# Reading a minibinder interface, edit by edit

The surface we set out to cover was one face of a helix and the neighboring strands of a PRC-barrel domain containing protein from Bradyrhizobium erythrophlei. It offered hydrophobic side chains with charged ones around them. Our starting point was a helical minibinder of 89 residues.

Target sequence: MSASSNGDKRGMNILRELHAAEQDLVGRTVVLTDGTAGTIDDVFLDDEHGLRISIRGHEGRWPISTVKHIES

Starting binder: SNLEEELEEAILFSKEMQEKIIAFLRKKKRRFERELRRGESEYALREGPAITEGINGLLNSPKVSPELKKVMREVVEVYEKIVAAKAAQ

The two are predicted to dock like this:
Amino acid sequence: MSASSNGDKRGMNILRELHAAEQDLVGRTVVLTDGTAGTIDDVFLDDEHGLRISIRGHEGRWPISTVKHIES
Amino acid sequence: SNLEEELEEAILFSKEMQEKIIAFLRKKKRRFERELRRGESEYALREGPAITEGINGLLNSPKVSPELKKVMREVVEVYEKIVAAKAAQ
Repeated sequence: MSASSNGDKRGMNILRELHAAEQDLVGRTVVLTDGTAGTIDDVFLDDEHGLRISIRGHEGRWPISTVKHIES
Repeated sequence: SNLEEELEEAILFSKEMQEKIIAFLRKKKRRFERELRRGESEYALREGPAITEGINGLLNSPKVSPELKKVMREVVEVYEKIVAAKAAQ
């Protein structure tokens, strides 16, 4: 038995959020507010509990809030 | 309200949702297995912490199906092998 139902809800929400973000974002072309453009190749939960993305060929990890445009 | 929370929980642990999470974790397992075979760790070190945090909250939950628990344990096992292999370098 889980020690807390909130603990298992949190666990499932983490996995659900990662699954949904991956389904929605990976493989799409984006342009960031700084002008960087490319294809999203990964999504992450950062230590501060925010979604970040990586872009193919770039080393950065960008907050989702820096996405200016999303294409196909 | 109590009813809204109960409905949200039922949807969250529904068979449909657990099947989606099983498929998601199987994909992650395959990706981690590829890294383990190739002696690589970048993807697992990037993705694994959040995935294992989610899994750790669920392994003992009676709401989680045996199939999902099996996949969760397999993912953690491969992830831990990658971490151990990296630490040995």

All structures and binding effects here were estimated by modeling, and none was tested experimentally. Each trial made one edit to the current lead, the best design up to that point.

## 1. F13R

The F13R variant was predicted to bind far less tightly than the current lead. In the binder's first helix, F13 had rested against target D8, K9 and M12. With arginine, no reliable binding arrangement emerged, suggesting that a flexible, charged chain was a poor substitute for the ring.

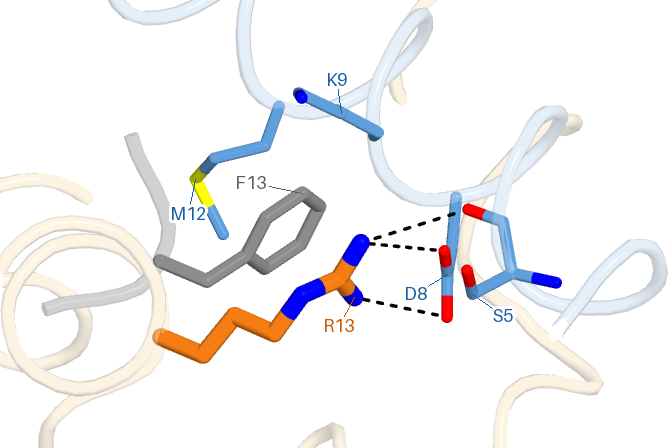
F13R near target S5, D8, K9 and M12, with the old side chain gray, the new one orange and target residues blue. These views use one predicted model apiece and draw its polar contacts as dashes; the discussion ignores those that don't recur across predictions.

## 2. Q18Y

With Q18Y, predicted affinity fell sharply. Q18, in the second helix, had only grazed target M12, and the tyrosine variant could not be placed with confidence. Perhaps there was no room for a rigid ring.

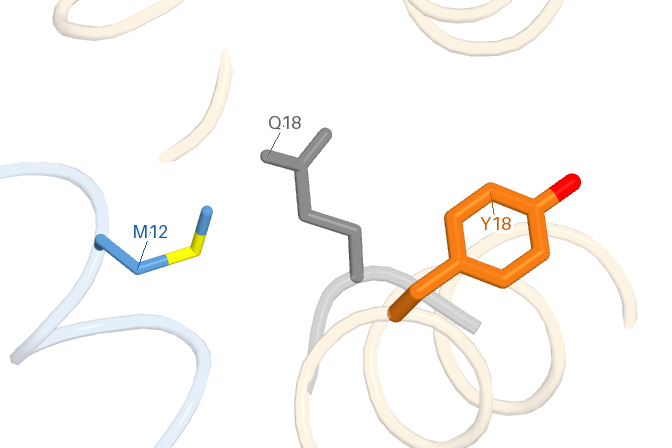
Q18Y near target M12, with the variant overlaid on the earlier pose.

## 3. L12K

L12K gave a weaker binder in the model. Binder L12 had lain against target K9, M12 and N13. Lysine hydrogen-bonded to N13, but gave up the other contacts and brought its positive charge close to target R16. Lost packing and repulsion probably outweighed the new bond.

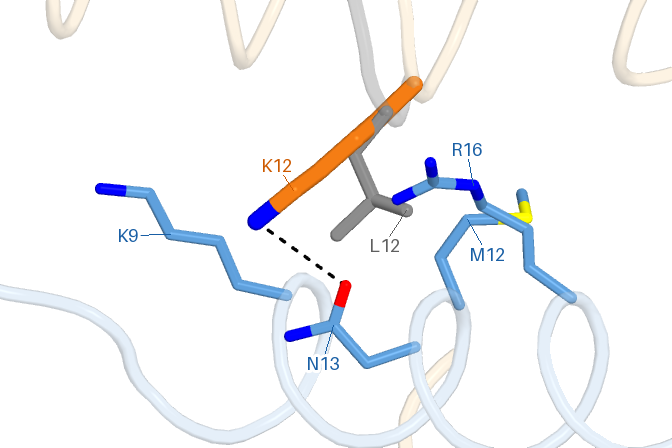
L12K beside target K9, M12, N13 and R16.

## 4. L68W

Predicted affinity was essentially unaltered by L68W. In the fourth helix, tryptophan settled against target M12, which leucine had hardly reached. The extra contact brought no clear benefit, so we kept leucine.

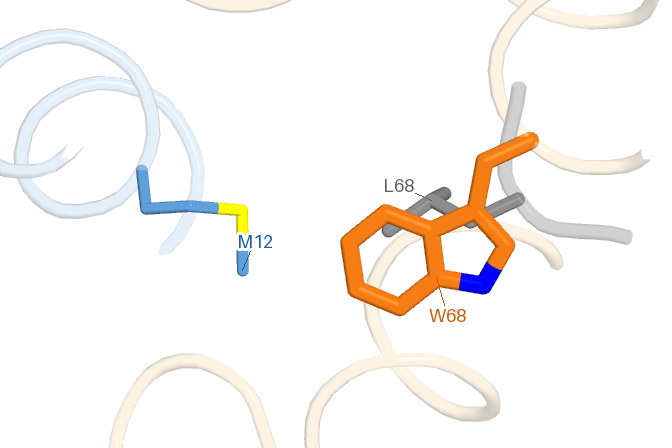
L68W beside target M12.

## 5. P62L

The P62L variant was expected to bind about as tightly as the current lead. Neither side chain made lasting contact with the target from this binder loop. Elsewhere, binder E9 lost its salt bridge to target K9, at no apparent cost.

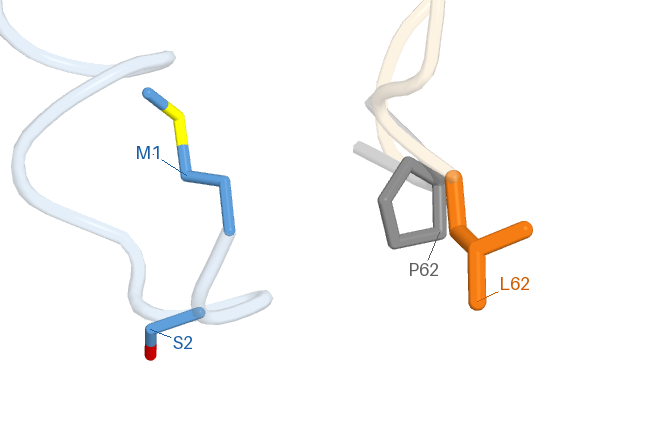
P62L with target M1 and S2.

## 6. G54A

With G54A, computed affinity rose. Glycine, in the third helix, had scarcely touched target G11, I14 and L15, whereas alanine fitted against them. Its methyl group presumably filled a hydrophobic gap, and alanine also tends to stabilize helices. Although binder E53 lost contact with target I14, this variant became the current lead.

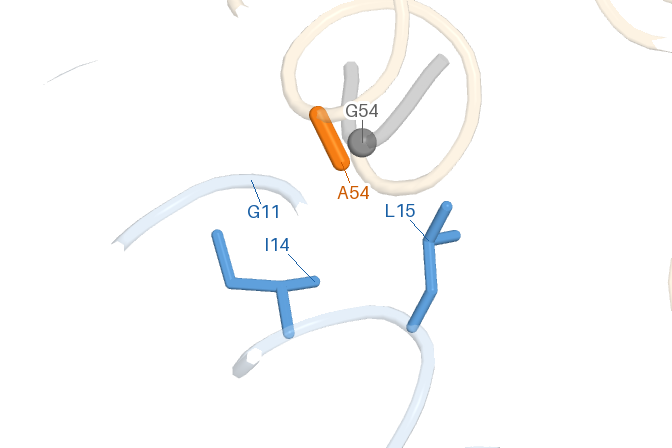
G54A facing target G11, I14 and L15.

## 7. L25W

L25W was a much weaker binder by prediction. L25, in the second helix, had brushed target L15, and tryptophan left the complex without a dependable pose. A light contact, it seems, did not imply space for a large ring.

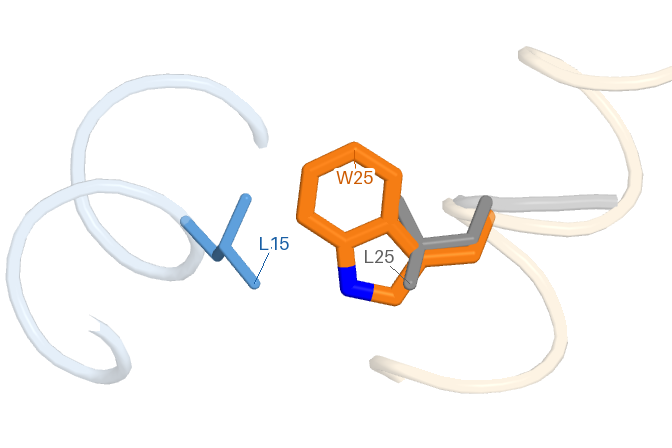
L25W near target L15, with the variant overlaid on the earlier pose.

## 8. L12I

L12I left modeled affinity about the same. Isoleucine let go of target N13 but retained K9 and M12. Set beside the lysine result, this suggested that hydrophobic character mattered more here than exact shape. We stayed with leucine.

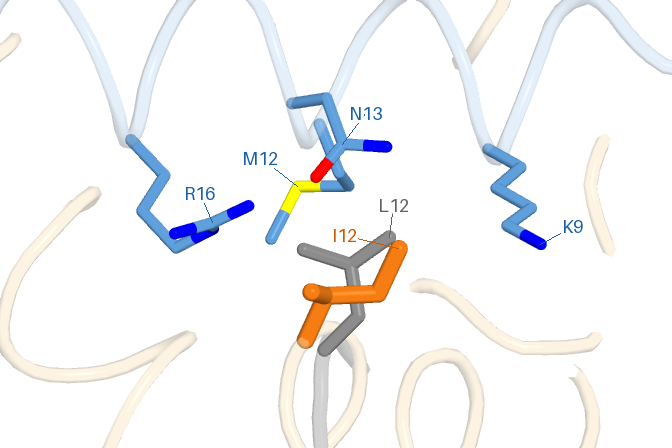
L12I beside target K9, M12, N13 and R16.

## 9. E9D

The E9D variant was predicted to bind about as well as the current lead. Glutamate in the first helix had leaned on target K9, which the shorter aspartate only skimmed. That contact apparently contributed little.

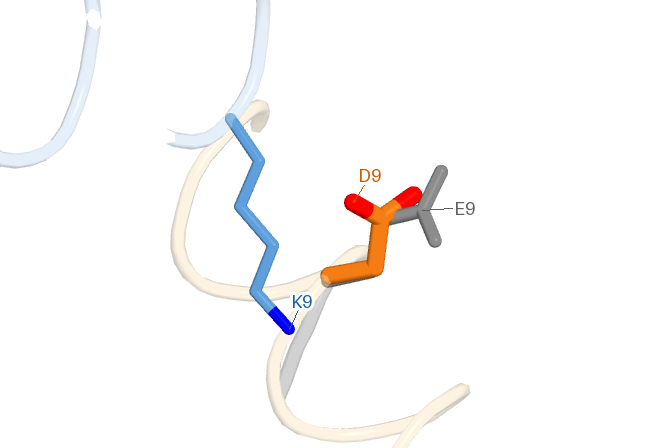
E9D beside target K9.

## 10. L58A

With L58A, expected affinity stayed roughly where it was. L58, in the third helix, had covered target D8, G11 and M12, and alanine lost G11. Meanwhile, binder Q18 and I21 gained contact with target M12, and binder L25 with target L15, possibly compensating. The edit was not kept.

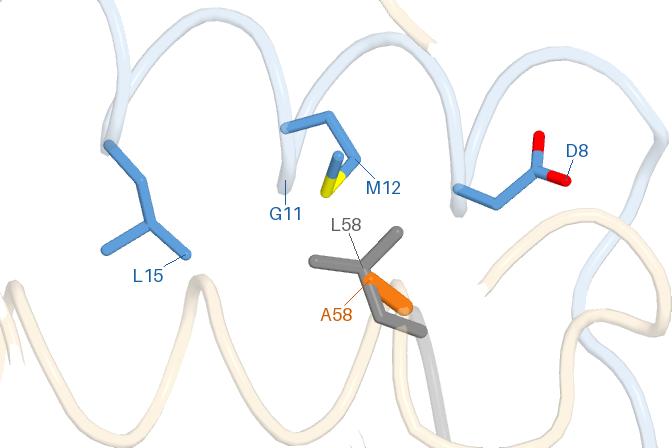
L58A near target D8, G11, M12 and L15.

## 11. K28V

K28V came out as a weaker binder in the prediction. K28, in the second helix, had formed a salt bridge with target E22. Valine could not, and the binder adopted a different pose, with V28 just reaching target D47. The charge pair may have helped position the binder.

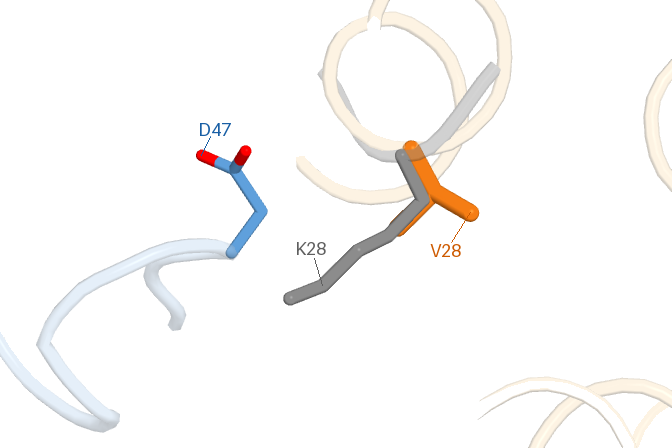
K28V near target D47, with the old binder overlaid on the new pose.

## 12. I21N

Predicted affinity was severely compromised by I21N. From the second helix, I21 had pressed against target L15, and with asparagine no trustworthy complex was found. The likely problem was a polar amide where hydrophobic surfaces had met.

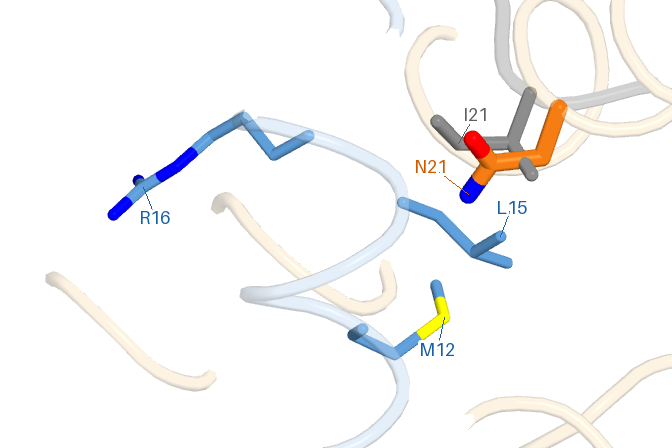
I21N near target M12, L15 and R16.

## 13. Y43F

The Y43F variant was modeled to bind less tightly than the current lead. Y43, in the third helix, had lightly touched target E22 and D42. Without the hydroxyl, the ring lay against target F44 and R61 instead. Binder K28 and R46 lost their salt bridges to target E22 and D42, respectively, although binder R31 gained one to D42. This rearrangement may explain the decline.

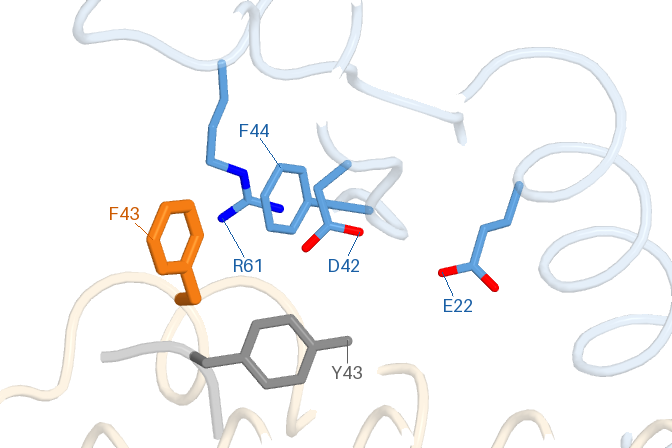
Y43F among target E22, D42, F44 and R61.

## 14. F13M

With F13M, computed affinity fell. Methionine kept target M12 but lost the ring's contacts with D8 and K9, while binder S61 and K63 also loosened their hold on target D8. Being hydrophobic was apparently not enough; the ring's broad face seemed to matter.

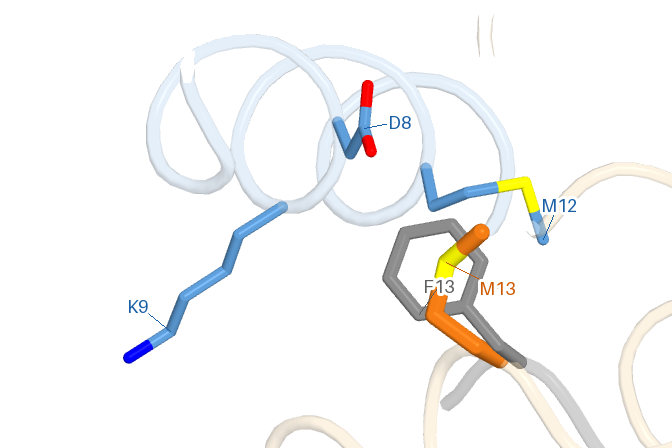
F13M beside target D8, K9 and M12.

## 15. R46M

R46M was much the same as the current lead in predicted binding. R46, in the third helix, had paired with target D42 but also sat near the like-charged target R61. Methionine removed both attraction and repulsion while still touching target F44 and R61, and binder R31 took up a bridge to D42. These effects may have canceled, and we retained arginine.

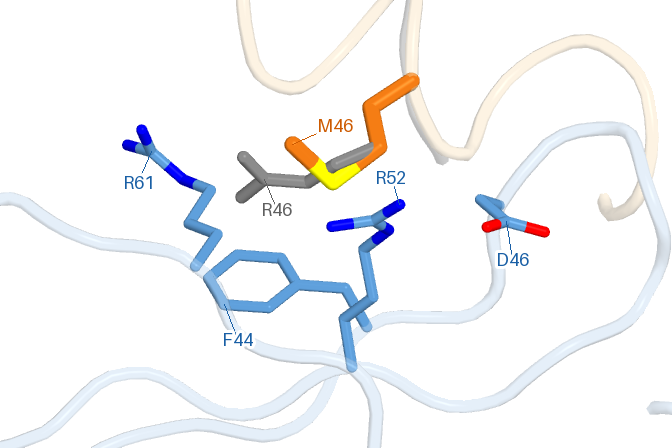
R46M near target F44, D46, R52 and R61, with the old binder overlaid on the new pose.

## 16. L58Y

Expected affinity was badly reduced by L58Y. Leucine had fitted against target D8, G11 and M12, but tyrosine yielded no convincing pose. Since alanine had been tolerated, crowding against the target helix was the likely cause.

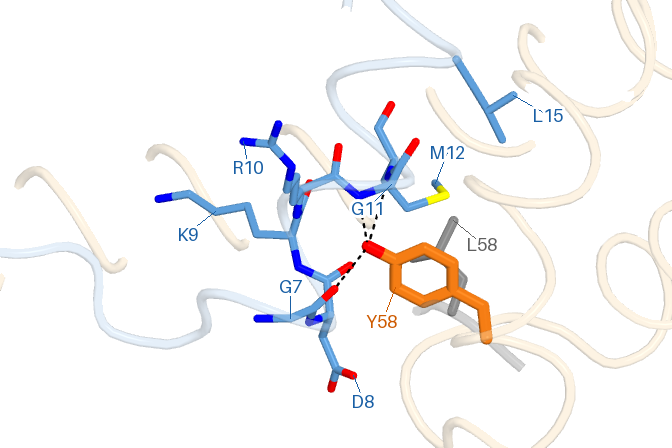
L58Y near target D8, G11, M12, L15 and neighboring residues.

## 17. E47Q

The E47Q variant was predicted to bind more tightly than the current lead. E47, in the third helix, had held a negative charge near target D42. Glutamine kept the contact with target F44 and hydrogen-bonded to D42 and the backbone of V43, while binder I51 gained contact with target L15. A neutral amide of similar size had plausibly turned repulsion into attraction. This became the current lead, carrying A54 and Q47.

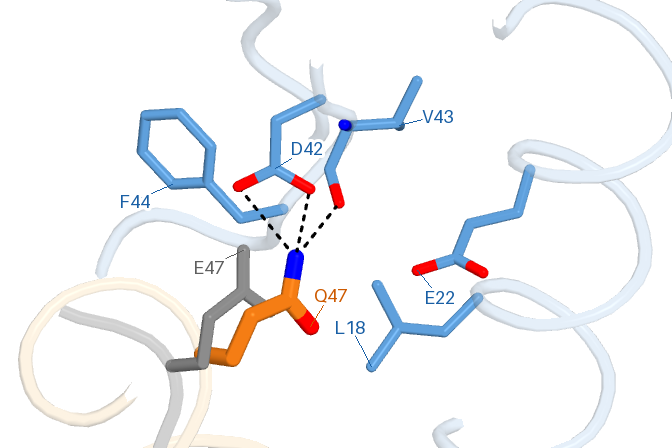
E47Q among target L18, E22, D42, V43 and F44.

## 18. F13R

With F13R, now on the updated lead, predicted affinity again dropped steeply. Where phenylalanine had covered target D8, K9 and M12, arginine made no persistent contact. The gains elsewhere evidently had not made the ring dispensable.

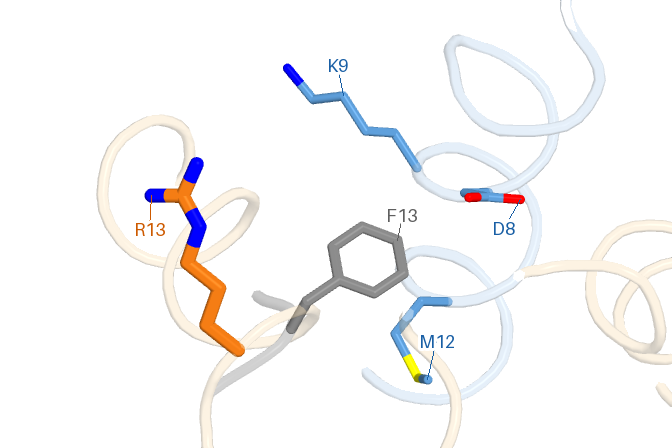
F13R near target D8, K9 and M12.

## 19. A54V

A54V was a stronger binder than the current lead in the model. Valine preserved alanine's contacts with target G11, I14 and L15 and also reached H49, probably filling the gap more completely. Around it, binder E53 traded a salt bridge with target R10 for a hydrogen bond to H49, and binder E8 paired with target K9, while binder K63 lost its bridge to target D8. We kept the edit.

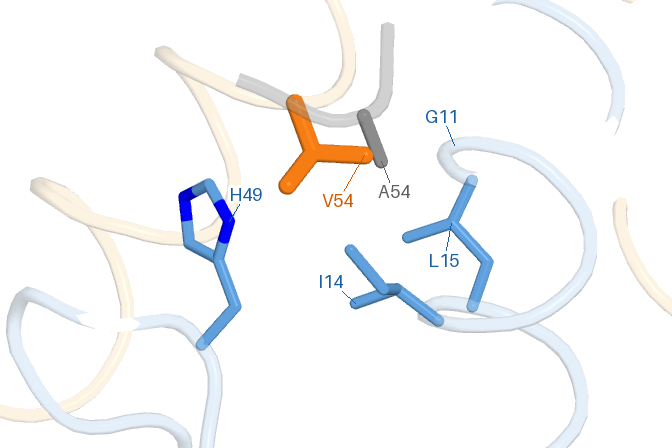
A54V facing target G11, I14, L15 and H49.

## The resulting design

The best design overall combined E47Q with G54V, reached by way of alanine. It was predicted to bind far better than the start, with a confidently modeled interface.

Final binder: SNLEEELEEAILFSKEMQEKIIAFLRKKKRRFERELRRGESEYALRQGPAITEVINGLLNSPKVSPELKKVMREVVEVYEKIVAAKAAQ

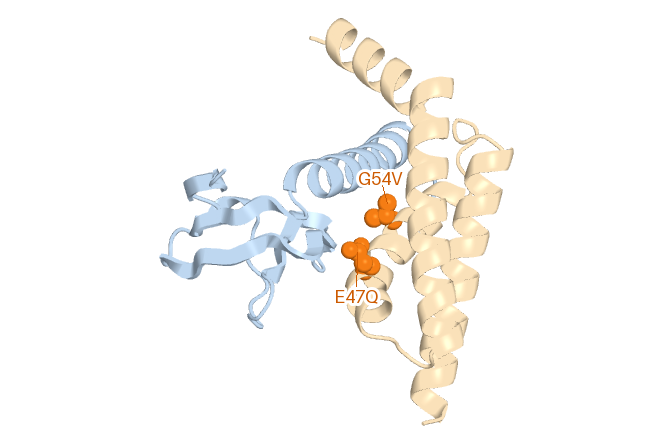
The final complex, with the target pale blue, the binder pale orange and side chains changed from the start as orange spheres.

So what did this target want? Along its helix, the predictions favored well-fitted hydrophobic side chains: phenylalanine at binder position 13 against target D8, K9 and M12, leucine or isoleucine at 12, isoleucine at 21 against target L15, and valine at 54 against target G11, I14 and L15. Binder position 58 accepted leucine or alanine.

Near the target's acidic residues, they favored a neutral hydrogen-bonding amide at binder position 47, tyrosine at 43, and lysine at 28 opposite target E22. Binder positions 9, 46, 62 and 68 tolerated the substitutions tried.

The predictions argued against large rings at binder positions 18, 25 and 58, charged or polar replacements at 12, 13 and 21, and a negative charge at 47 facing target D42.